# Nanobody substitutions at the strand surface of an Erythrobacter PilZ domain

The surface covered by this nanobody (VHH) consists of several strands and adjoining loops of a PilZ domain-containing protein from Erythrobacter. All structures and binding outcomes described here come from computational prediction, not measurement.

Target sequence: MGTLLTPSRTQPVLIKDVSATGAKILVRRPVRDKTGLLAWEDRKVWCEVVWVDGLMLGLHFLEAQAVEEDDF

Starting nanobody: QVQLVETGGGSVQAGDSLTLSCAASERLSGFDMLGWYRQVPGKEREPVAALSVGTGKTNYADSVEGRFTISRDNAKNTMYLRMSSLKPEDTAVYYCAAYRITSSGIVHVYWGQGTQVTVSS

Modelled complex:
């Protein structure tokens, strides 16, 4: 289980598959936003939506958890 | 508690530009997403622009893409919406928002009070 934050909506999601570079998720409400923050298992990762099939989404992870805010 | 204050709204003519500001009581780097939303009376509040704090990537509603720009100044704890080529259809109350989400999925959202933008033809 996870949470997807997009500009339009925050919703719980079912994570169907996870790899080093992306995830396949099932959403409860349709997603038209192009990006979102996926949170699960003590991780949160910005994602790009690369395909949509009804309520199933393919996500590509943007920057594999690199710490972009840490500049000393 | 987190406070967001919008300024810069007003009445302008079609084709004009206007920049909205949103000052935060906390550092912007402490949020996950920053955004601008708008609401026309009788309709739901809709997203206009969003900024991922962690990546700097932006997202825009189709109706404003190419005309509006979201940005921020971390030193001033302020985010902006630069609106150009304004149309009467852009008339709305504009709200800024800031999101913080935990890794367990709890979402905290903070809203400004709103500022009116009116575009005359």
């Amino acid at each position: 289980m996870g949470t997807l934050l997009t500009p339009s909506r925050t919703q719980p999601v079912l994570i169907k598959d996870v790899s080093a570079t992306g995830a396949k998720i099932l959403v409860r409400r349709p997603v038209r936003d192009k990006t979102g923050l996926l949170a699960w298992e003590d991780r949160k990762v910005w994602c790009e939506v690369v395909w949509v099939d009804g309520l199933m989404l393919g996500l590509h992870f943007l920057e594999a958890q690199a710490v972009e805010e840490d500049d000393f | 508690q987190v406070q967001l204050v919008e300024t810069g709204g007003g009445s302008v003519q079609a084709g004009d530009s206007l920049t909205l500001s949103c000052a935060a009581s906390e550092r912007l780097s402490g949020f996950d997403m920053l955004g601008w939303y708008r609401q026309v009376p009788g309709k739901e509040r809709e997203p206009v622009a969003a900024l991922s704090v962690g990546t700097g990537k932006t997202n825009y509603a189709d109706s404003v893409e190419g005309r509006f720009t979201i940005s921020r100044d971390n030193a001033k704890n302020t985010m902006y919406l630069r609106m150009s080529s304004l149309k009467p259809e852009d008339t709305a109350v504009y709200y800024c928002a800031a999101y913080r989400i935990t890794s367990s999925g709890i979402v905290h959202v903070y809203w400004g009070q709103g500022t009116q933008v009116t575009v005359s033809s």

Residues are numbered sequentially along each chain, not by an antibody scheme, and belong to the nanobody unless assigned to the target. Each variant is built on and compared with the incumbent, the best design so far. The first incumbent is the starting design, which the prediction cannot place reliably on the target.

## The three binding loops

Valine in place of Ser103, in CDR3, is predicted to leave binding about the same. Neither design has a dependable pose from which to read contacts, and the incumbent stays.

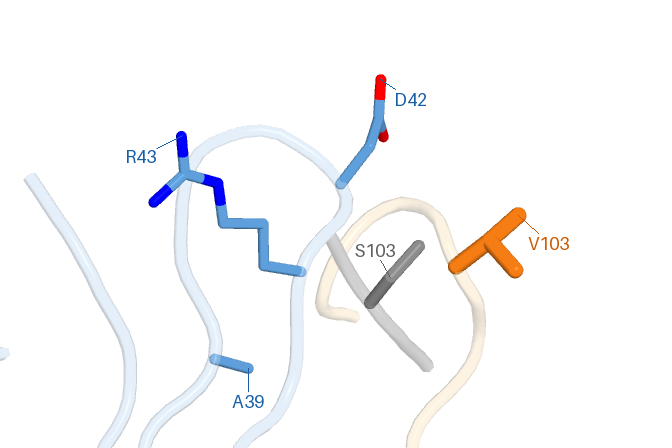
Valine in place of Ser103 near target Ala39, Asp42 and Arg43, with the old side chain gray, the new one orange and target residues blue. Throughout, dashed lines are the polar contacts of just the one model drawn; the text counts only contacts that most of the models share.

With serine in place of Asp32, in CDR1, the nanobody is predicted to bind more weakly. A negative charge is removed, but both poses are too uncertain to explain the decline. Asp32 is kept.

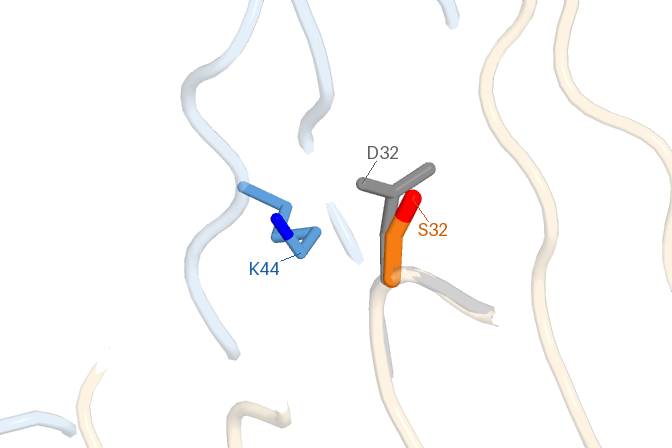
Serine in place of Asp32 near target Lys44, with the designs superimposed.

Tyrosine in place of Ser52, in CDR2, makes little predicted difference. The complex remains ill-defined, so this says little about room for a ring, and serine stays.

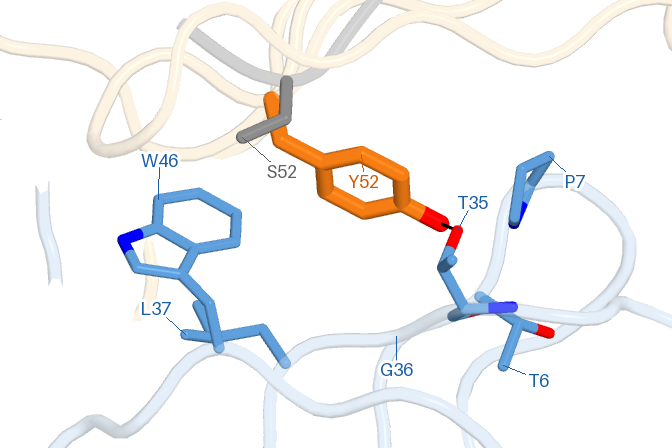
Tyrosine in place of Ser52 near target Pro7, Thr35, Leu37 and Trp46.

A variant with serine in place of Gly54, also in CDR2, is predicted to bind far better. A defined pose emerges, in which Ser54 hydrogen-bonds to target Trp46 and forms a backbone-to-backbone hydrogen bond with target Gln65. The added hydroxyl and reduced backbone freedom may both help settle the loop. This variant becomes the incumbent.

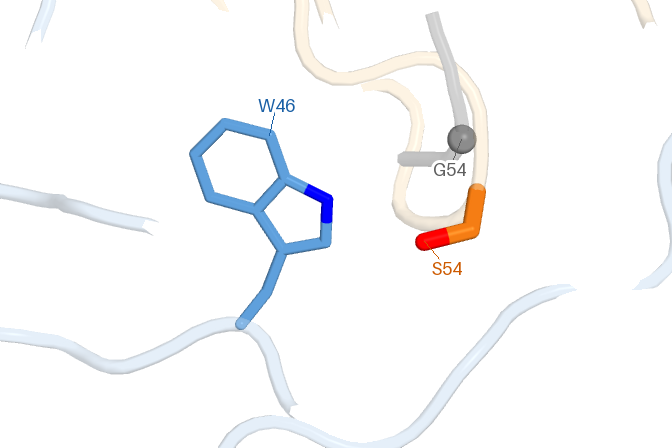
Serine in place of Gly54 beside target Trp46.

## CDR3 and the target's nonpolar patch

Leucine in place of Ile101 is predicted to be helpful and is carried forward. Both residues touch target Thr3, Leu37 and Ala39 and hydrogen-bond through the backbone to target Lys44, but leucine also reaches target Leu5. Branching farther from the backbone may suit this patch better. The gain comes although Ser103 loses a hydrogen bond to target Asp42.

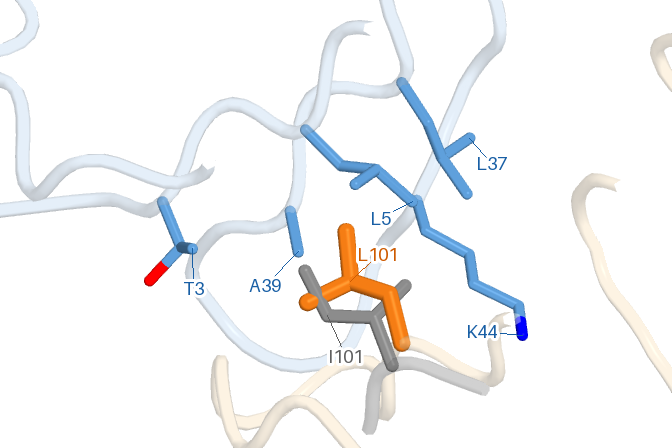
Leucine in place of Ile101 among target Thr3, Leu5, Leu37, Ala39 and Lys44.

Phenylalanine in place of Tyr99 gives a design predicted to bind more tightly, and it too is adopted. Either ring rests against target Leu5, so shedding a hydroxyl in nonpolar surroundings is a plausible benefit. The backbone bond between Ser54 and target Gln65 disappears, suggesting that it is dispensable.

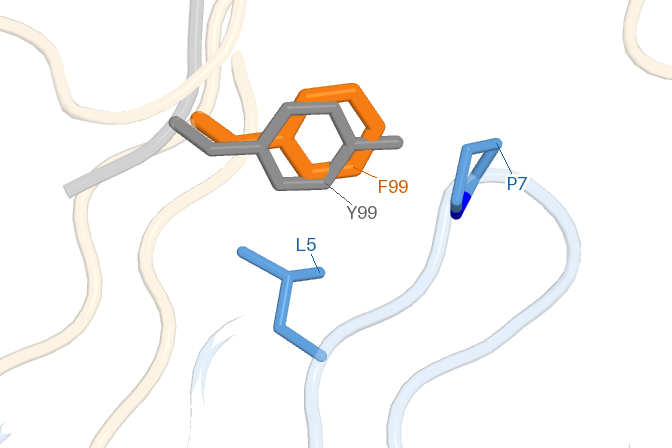
Phenylalanine in place of Tyr99 near target Leu5 and Pro7.

Alanine in place of both Leu101 and Ser103 is predicted to be harmless, though no improvement. Ala101 keeps the backbone bond to target Lys44 but loses leucine's nonpolar contacts, while Ala103, like serine, lies against target Asp42 and Arg43. Val107 now touches target Leu5, and Ser54 exchanges its bond to target Trp46 for the backbone bond to target Gln65. These adjustments may offset the lost packing. The incumbent stands.

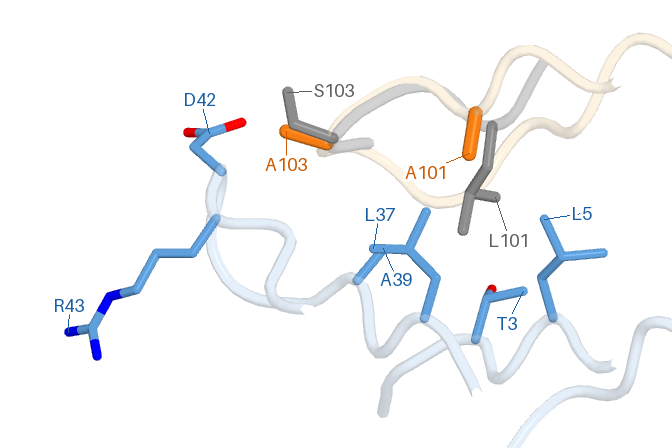
Alanine in place of Leu101 and Ser103 near target Leu5, Leu37, Asp42 and Arg43.

## The CDR2 and CDR3 contact surfaces

Isoleucine in place of Ser52, together with serine in place of Leu101, is predicted to bind far worse and is discarded. The incumbent's Ser52 touches and hydrogen-bonds to target Trp46, and Leu101 covers the nonpolar patch. The variant has no reliable pose. Losing one hydroxyl and introducing another beside hydrophobic residues could each contribute.

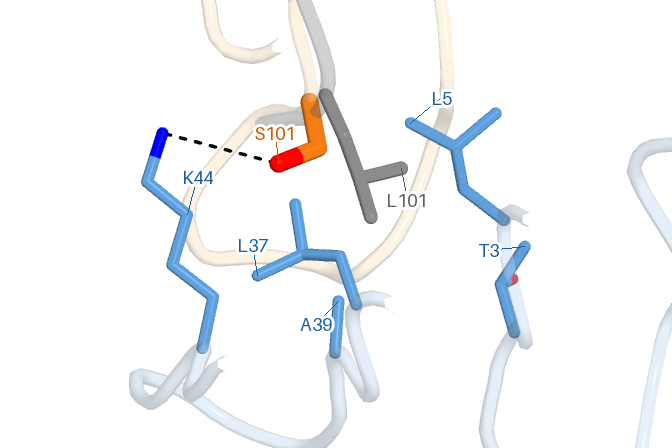
Serine in place of Leu101 near target Thr3, Leu5, Leu37, Ala39 and Lys44.

Aspartate in place of Ser52 is predicted to be very harmful, so serine remains. Aspartate still touches target Trp46, but its hydrogen bond goes to target Thr35 instead. That bond probably cannot repay the cost of partly burying a charge against the indole ring.

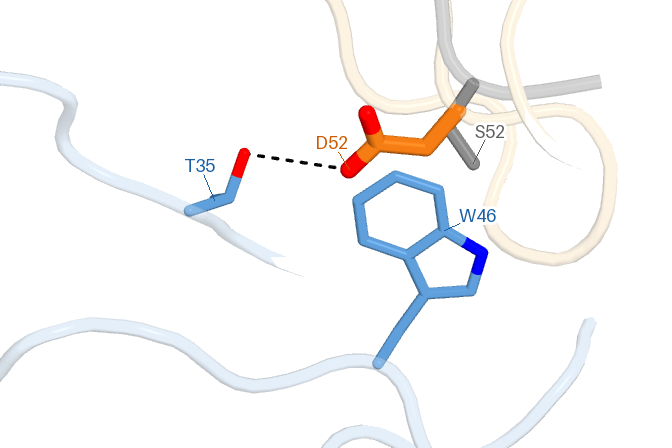
Aspartate in place of Ser52 beside target Thr35 and Trp46.

With arginine in place of Phe99, the design is predicted to bind much more weakly and is rejected. The ring that met target Leu5 is gone, and no trustworthy pose remains. A charged group seems ill-suited to a site that also prefers phenylalanine to tyrosine.

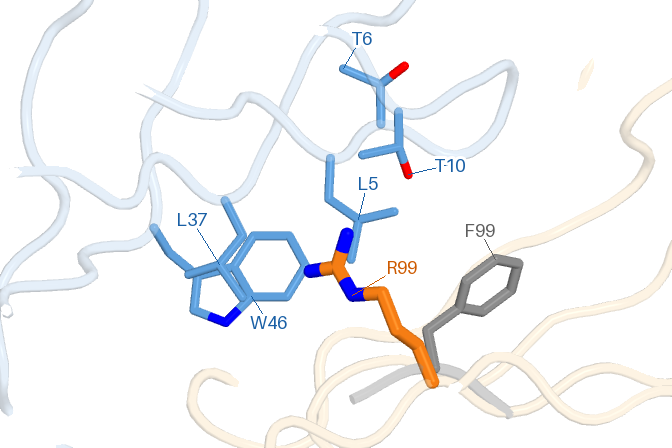
Arginine in place of Phe99, superimposed on the incumbent's pose near target Leu5, Leu37 and Trp46.

Arginine in place of Lys57, combined with valine in place of Ser103, is predicted to bind better. Arg57 lies against target Leu62 as lysine did. Val103 keeps serine's contacts with target Asp42 and Arg43 and adds target Lys44, perhaps meeting the nonpolar stems of these charged residues. Neither substitution can take sole credit, and both enter the incumbent.

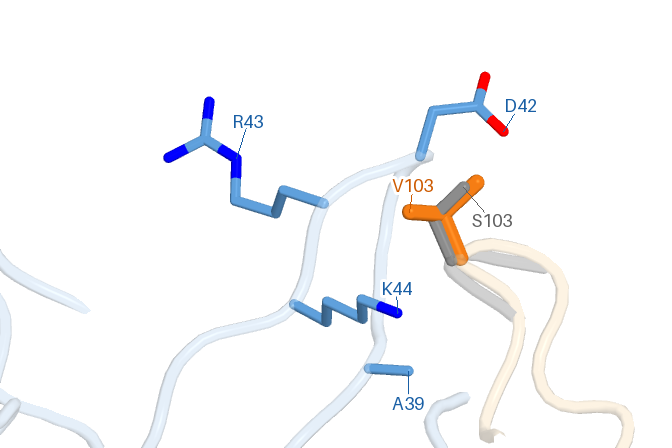
Valine in place of Ser103 beside target Ala39, Asp42, Arg43 and Lys44.

## Around target Trp46 and Lys44

A variant with tryptophan in place of Met33 and glycine in place of Thr55 is predicted to bind far worse. In the incumbent, CDR1's Met33 nestles among target Leu5, Thr6, Pro7 and Trp46, and Thr55 also touches that tryptophan. The variant cannot be placed reliably and is dropped. Crowding at position 33, a looser CDR2, or both may be responsible.

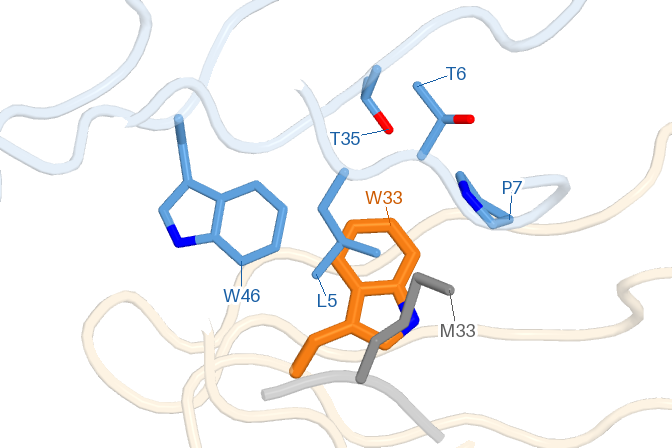
Tryptophan in place of Met33 near target Leu5, Thr6, Pro7 and Trp46.

Restoring glycine in place of Ser54 and serine in place of Val103 is predicted to be harmful. Positions 52 and 54 both lose their hydrogen bonds to target Trp46, and Ser103 touches only target Asp42. Gly54's backbone bond with target Gln65 and a new contact between Thr55 and target Leu62 apparently do not compensate. Both incumbent residues stay.

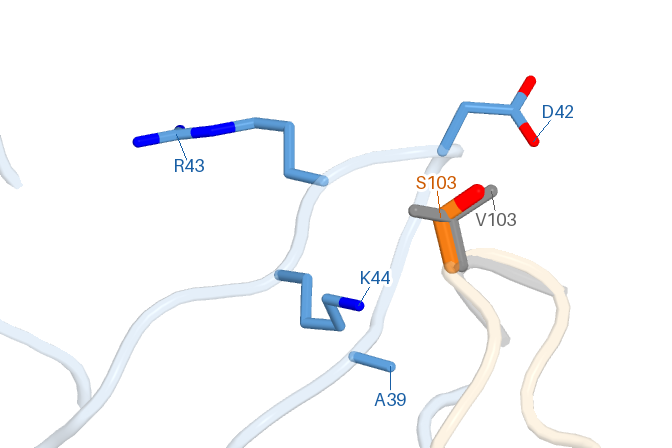
Serine in place of Val103 near target Asp42, Arg43 and Lys44.

Phenylalanine in place of Leu101 yields a design predicted to bind much more weakly, and leucine is retained. The ring touches the same patch as leucine, plus target Lys44, but the backbone bond to that lysine vanishes, as do Val103's contacts with target Asp42, Arg43 and Lys44. The extra bulk probably displaces CDR3. The tolerated alanine variant, by contrast, preserves that backbone bond.

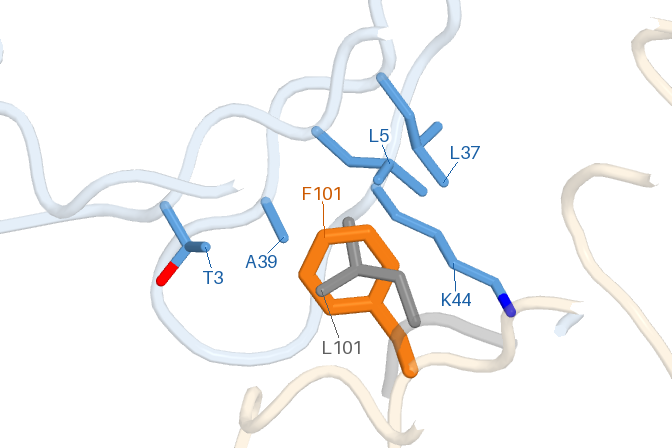
Phenylalanine in place of Leu101 among target Thr3, Leu5, Leu37, Ala39 and Lys44.

With isoleucine in place of Ser52 and phenylalanine in place of Arg57, the nanobody is predicted to bind worse. Ile52 touches target Trp46 without serine's hydrogen bond, and Phe57 leaves target Leu62 without finding a stable partner. Ser54 and Thr55 also lose their interactions with target Trp46. The pair seems to loosen CDR2 and is not kept.

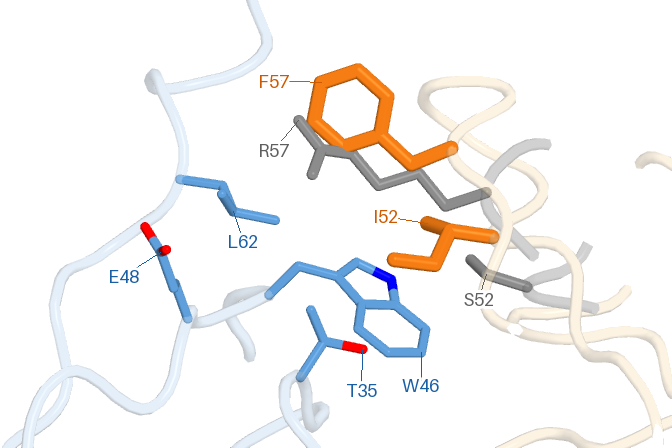
Isoleucine in place of Ser52 and phenylalanine in place of Arg57 near target Thr35, Trp46, Glu48 and Leu62.

Leucine in place of Thr55 leaves predicted binding essentially unchanged, so threonine stays. Leucine maintains contact with target Trp46 and extends to target Leu62. This may balance the loss of hydrogen bonds from Ser52 to target Trp46 and from Asn59 to target Thr35, and of Val103's contact with target Lys44.

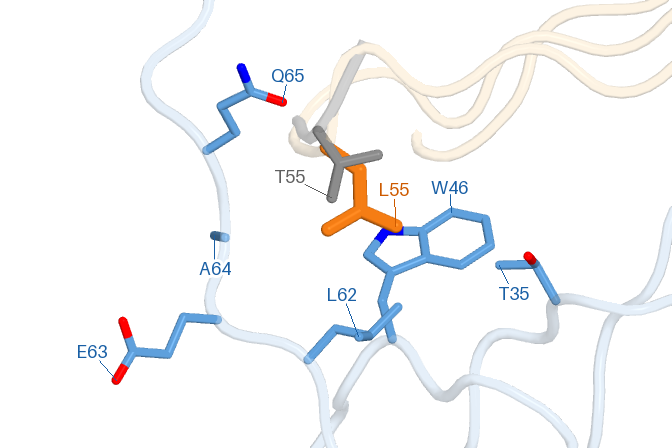
Leucine in place of Thr55 near target Trp46 and Leu62, with the designs superimposed.

Alanine in place of Asp32 is predicted to be severely harmful. Aspartate touches target Leu37 and forms a salt bridge with target Lys44, whereas the alanine variant has no dependable pose. Since serine here is also unfavorable, the negative charge probably matters, and Asp32 is retained.

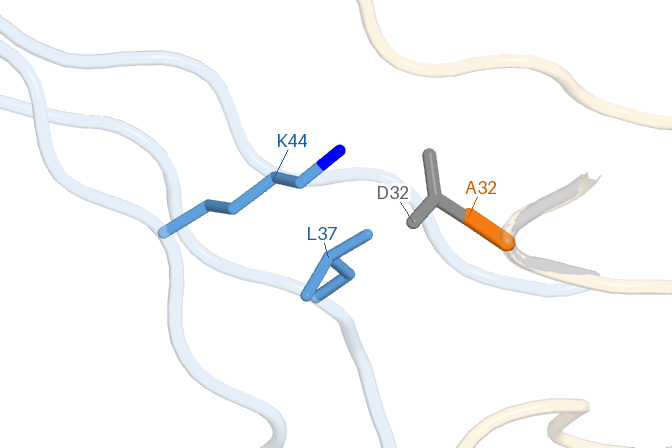
Alanine in place of Asp32, superimposed on the incumbent's pose beside target Leu37 and Lys44.

## The target's N-terminal segment

Leucine in place of Val107, in CDR3, is predicted to bind about equally well. It keeps valine's contact with target Thr10 and reaches target Leu5, but Leu101's contact and Gly105's backbone bond with target Thr3 are lost. The exchange appears even, and valine stays.

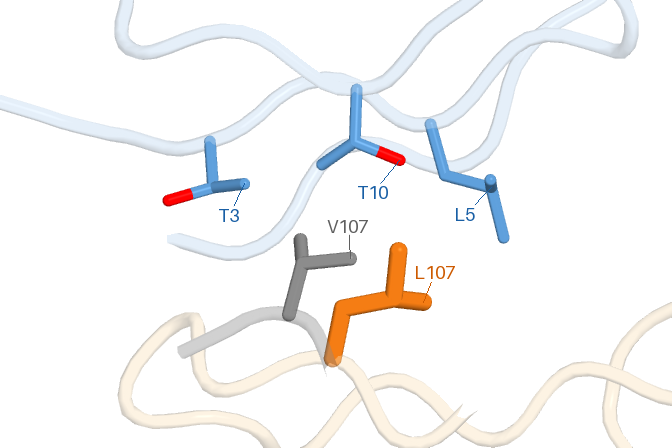
Leucine in place of Val107 near target Thr3, Leu5 and Thr10.

Tyrosine in place of Asn59, with threonine in place of Gly105, is predicted to bind far worse and is set aside. Tyr59 trades asparagine's hydrogen bond to target Thr35 for contact with target Pro7, which framework Tyr37 no longer rests against. Thr105 keeps the backbone bond to target Thr3 and adds contact with target Ala39. The tyrosines may compete for the proline, although the two substitutions cannot be judged separately.

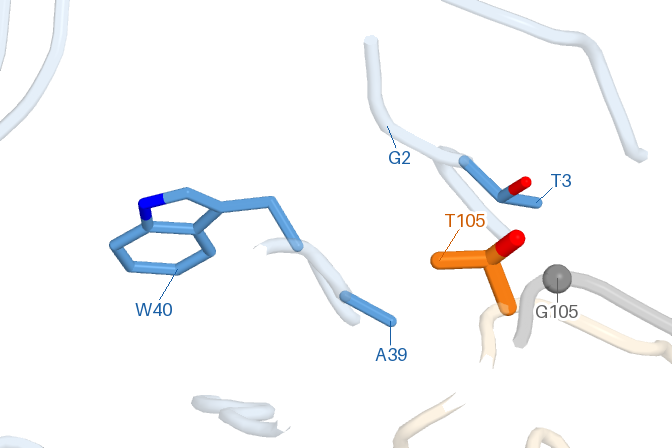
Threonine in place of Gly105 near target Gly2, Thr3, Ala39 and Trp40.

## The interface as a whole

The best design carries Ser54, Arg57, Phe99, Leu101 and Val103 as its changes from the start. It has a well-defined modelled interface and is predicted to bind far better than the starting nanobody.

Final nanobody: QVQLVETGGGSVQAGDSLTLSCAASERLSGFDMLGWYRQVPGKEREPVAALSVSTGRTNYADSVEGRFTISRDNAKNTMYLRMSSLKPEDTAVYYCAAFRLTVSGIVHVYWGQGTQVTVSS

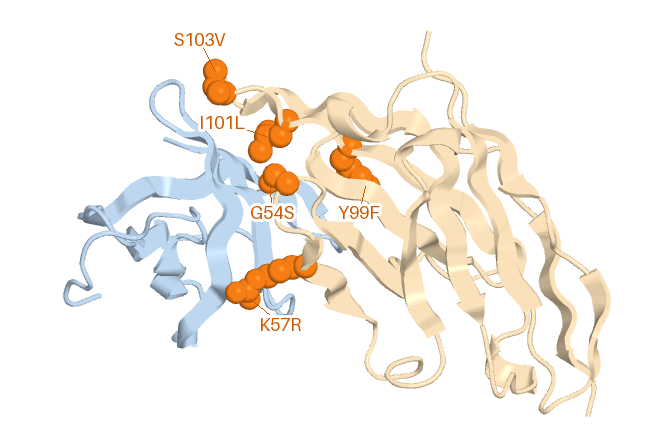
The final complex, with the target pale blue, the nanobody pale orange and side chains that differ from the start as orange spheres.

The predictions favor small, neutral hydroxyl side chains at positions 52 and 54 beside target Trp46, with threonine or leucine at 55. Target Lys44 is best met by aspartate at 32 and a backbone hydrogen bond from 101. The patch around target Leu5 and Leu37 favors phenylalanine at 99 and an aliphatic residue at 101, preferably leucine. Arg57 and Val103 are supported as a pair. Met33 and framework Tyr37 and Pro47 surround target Pro7, although their individual contributions are untested.

The predictions disfavor aspartate at 52, arginine at 99, phenylalanine at 101 and loss of the charge at 32. They also argue against adding bulk merely to gain contacts, since larger side chains here often gain one interaction at the expense of their neighbors'.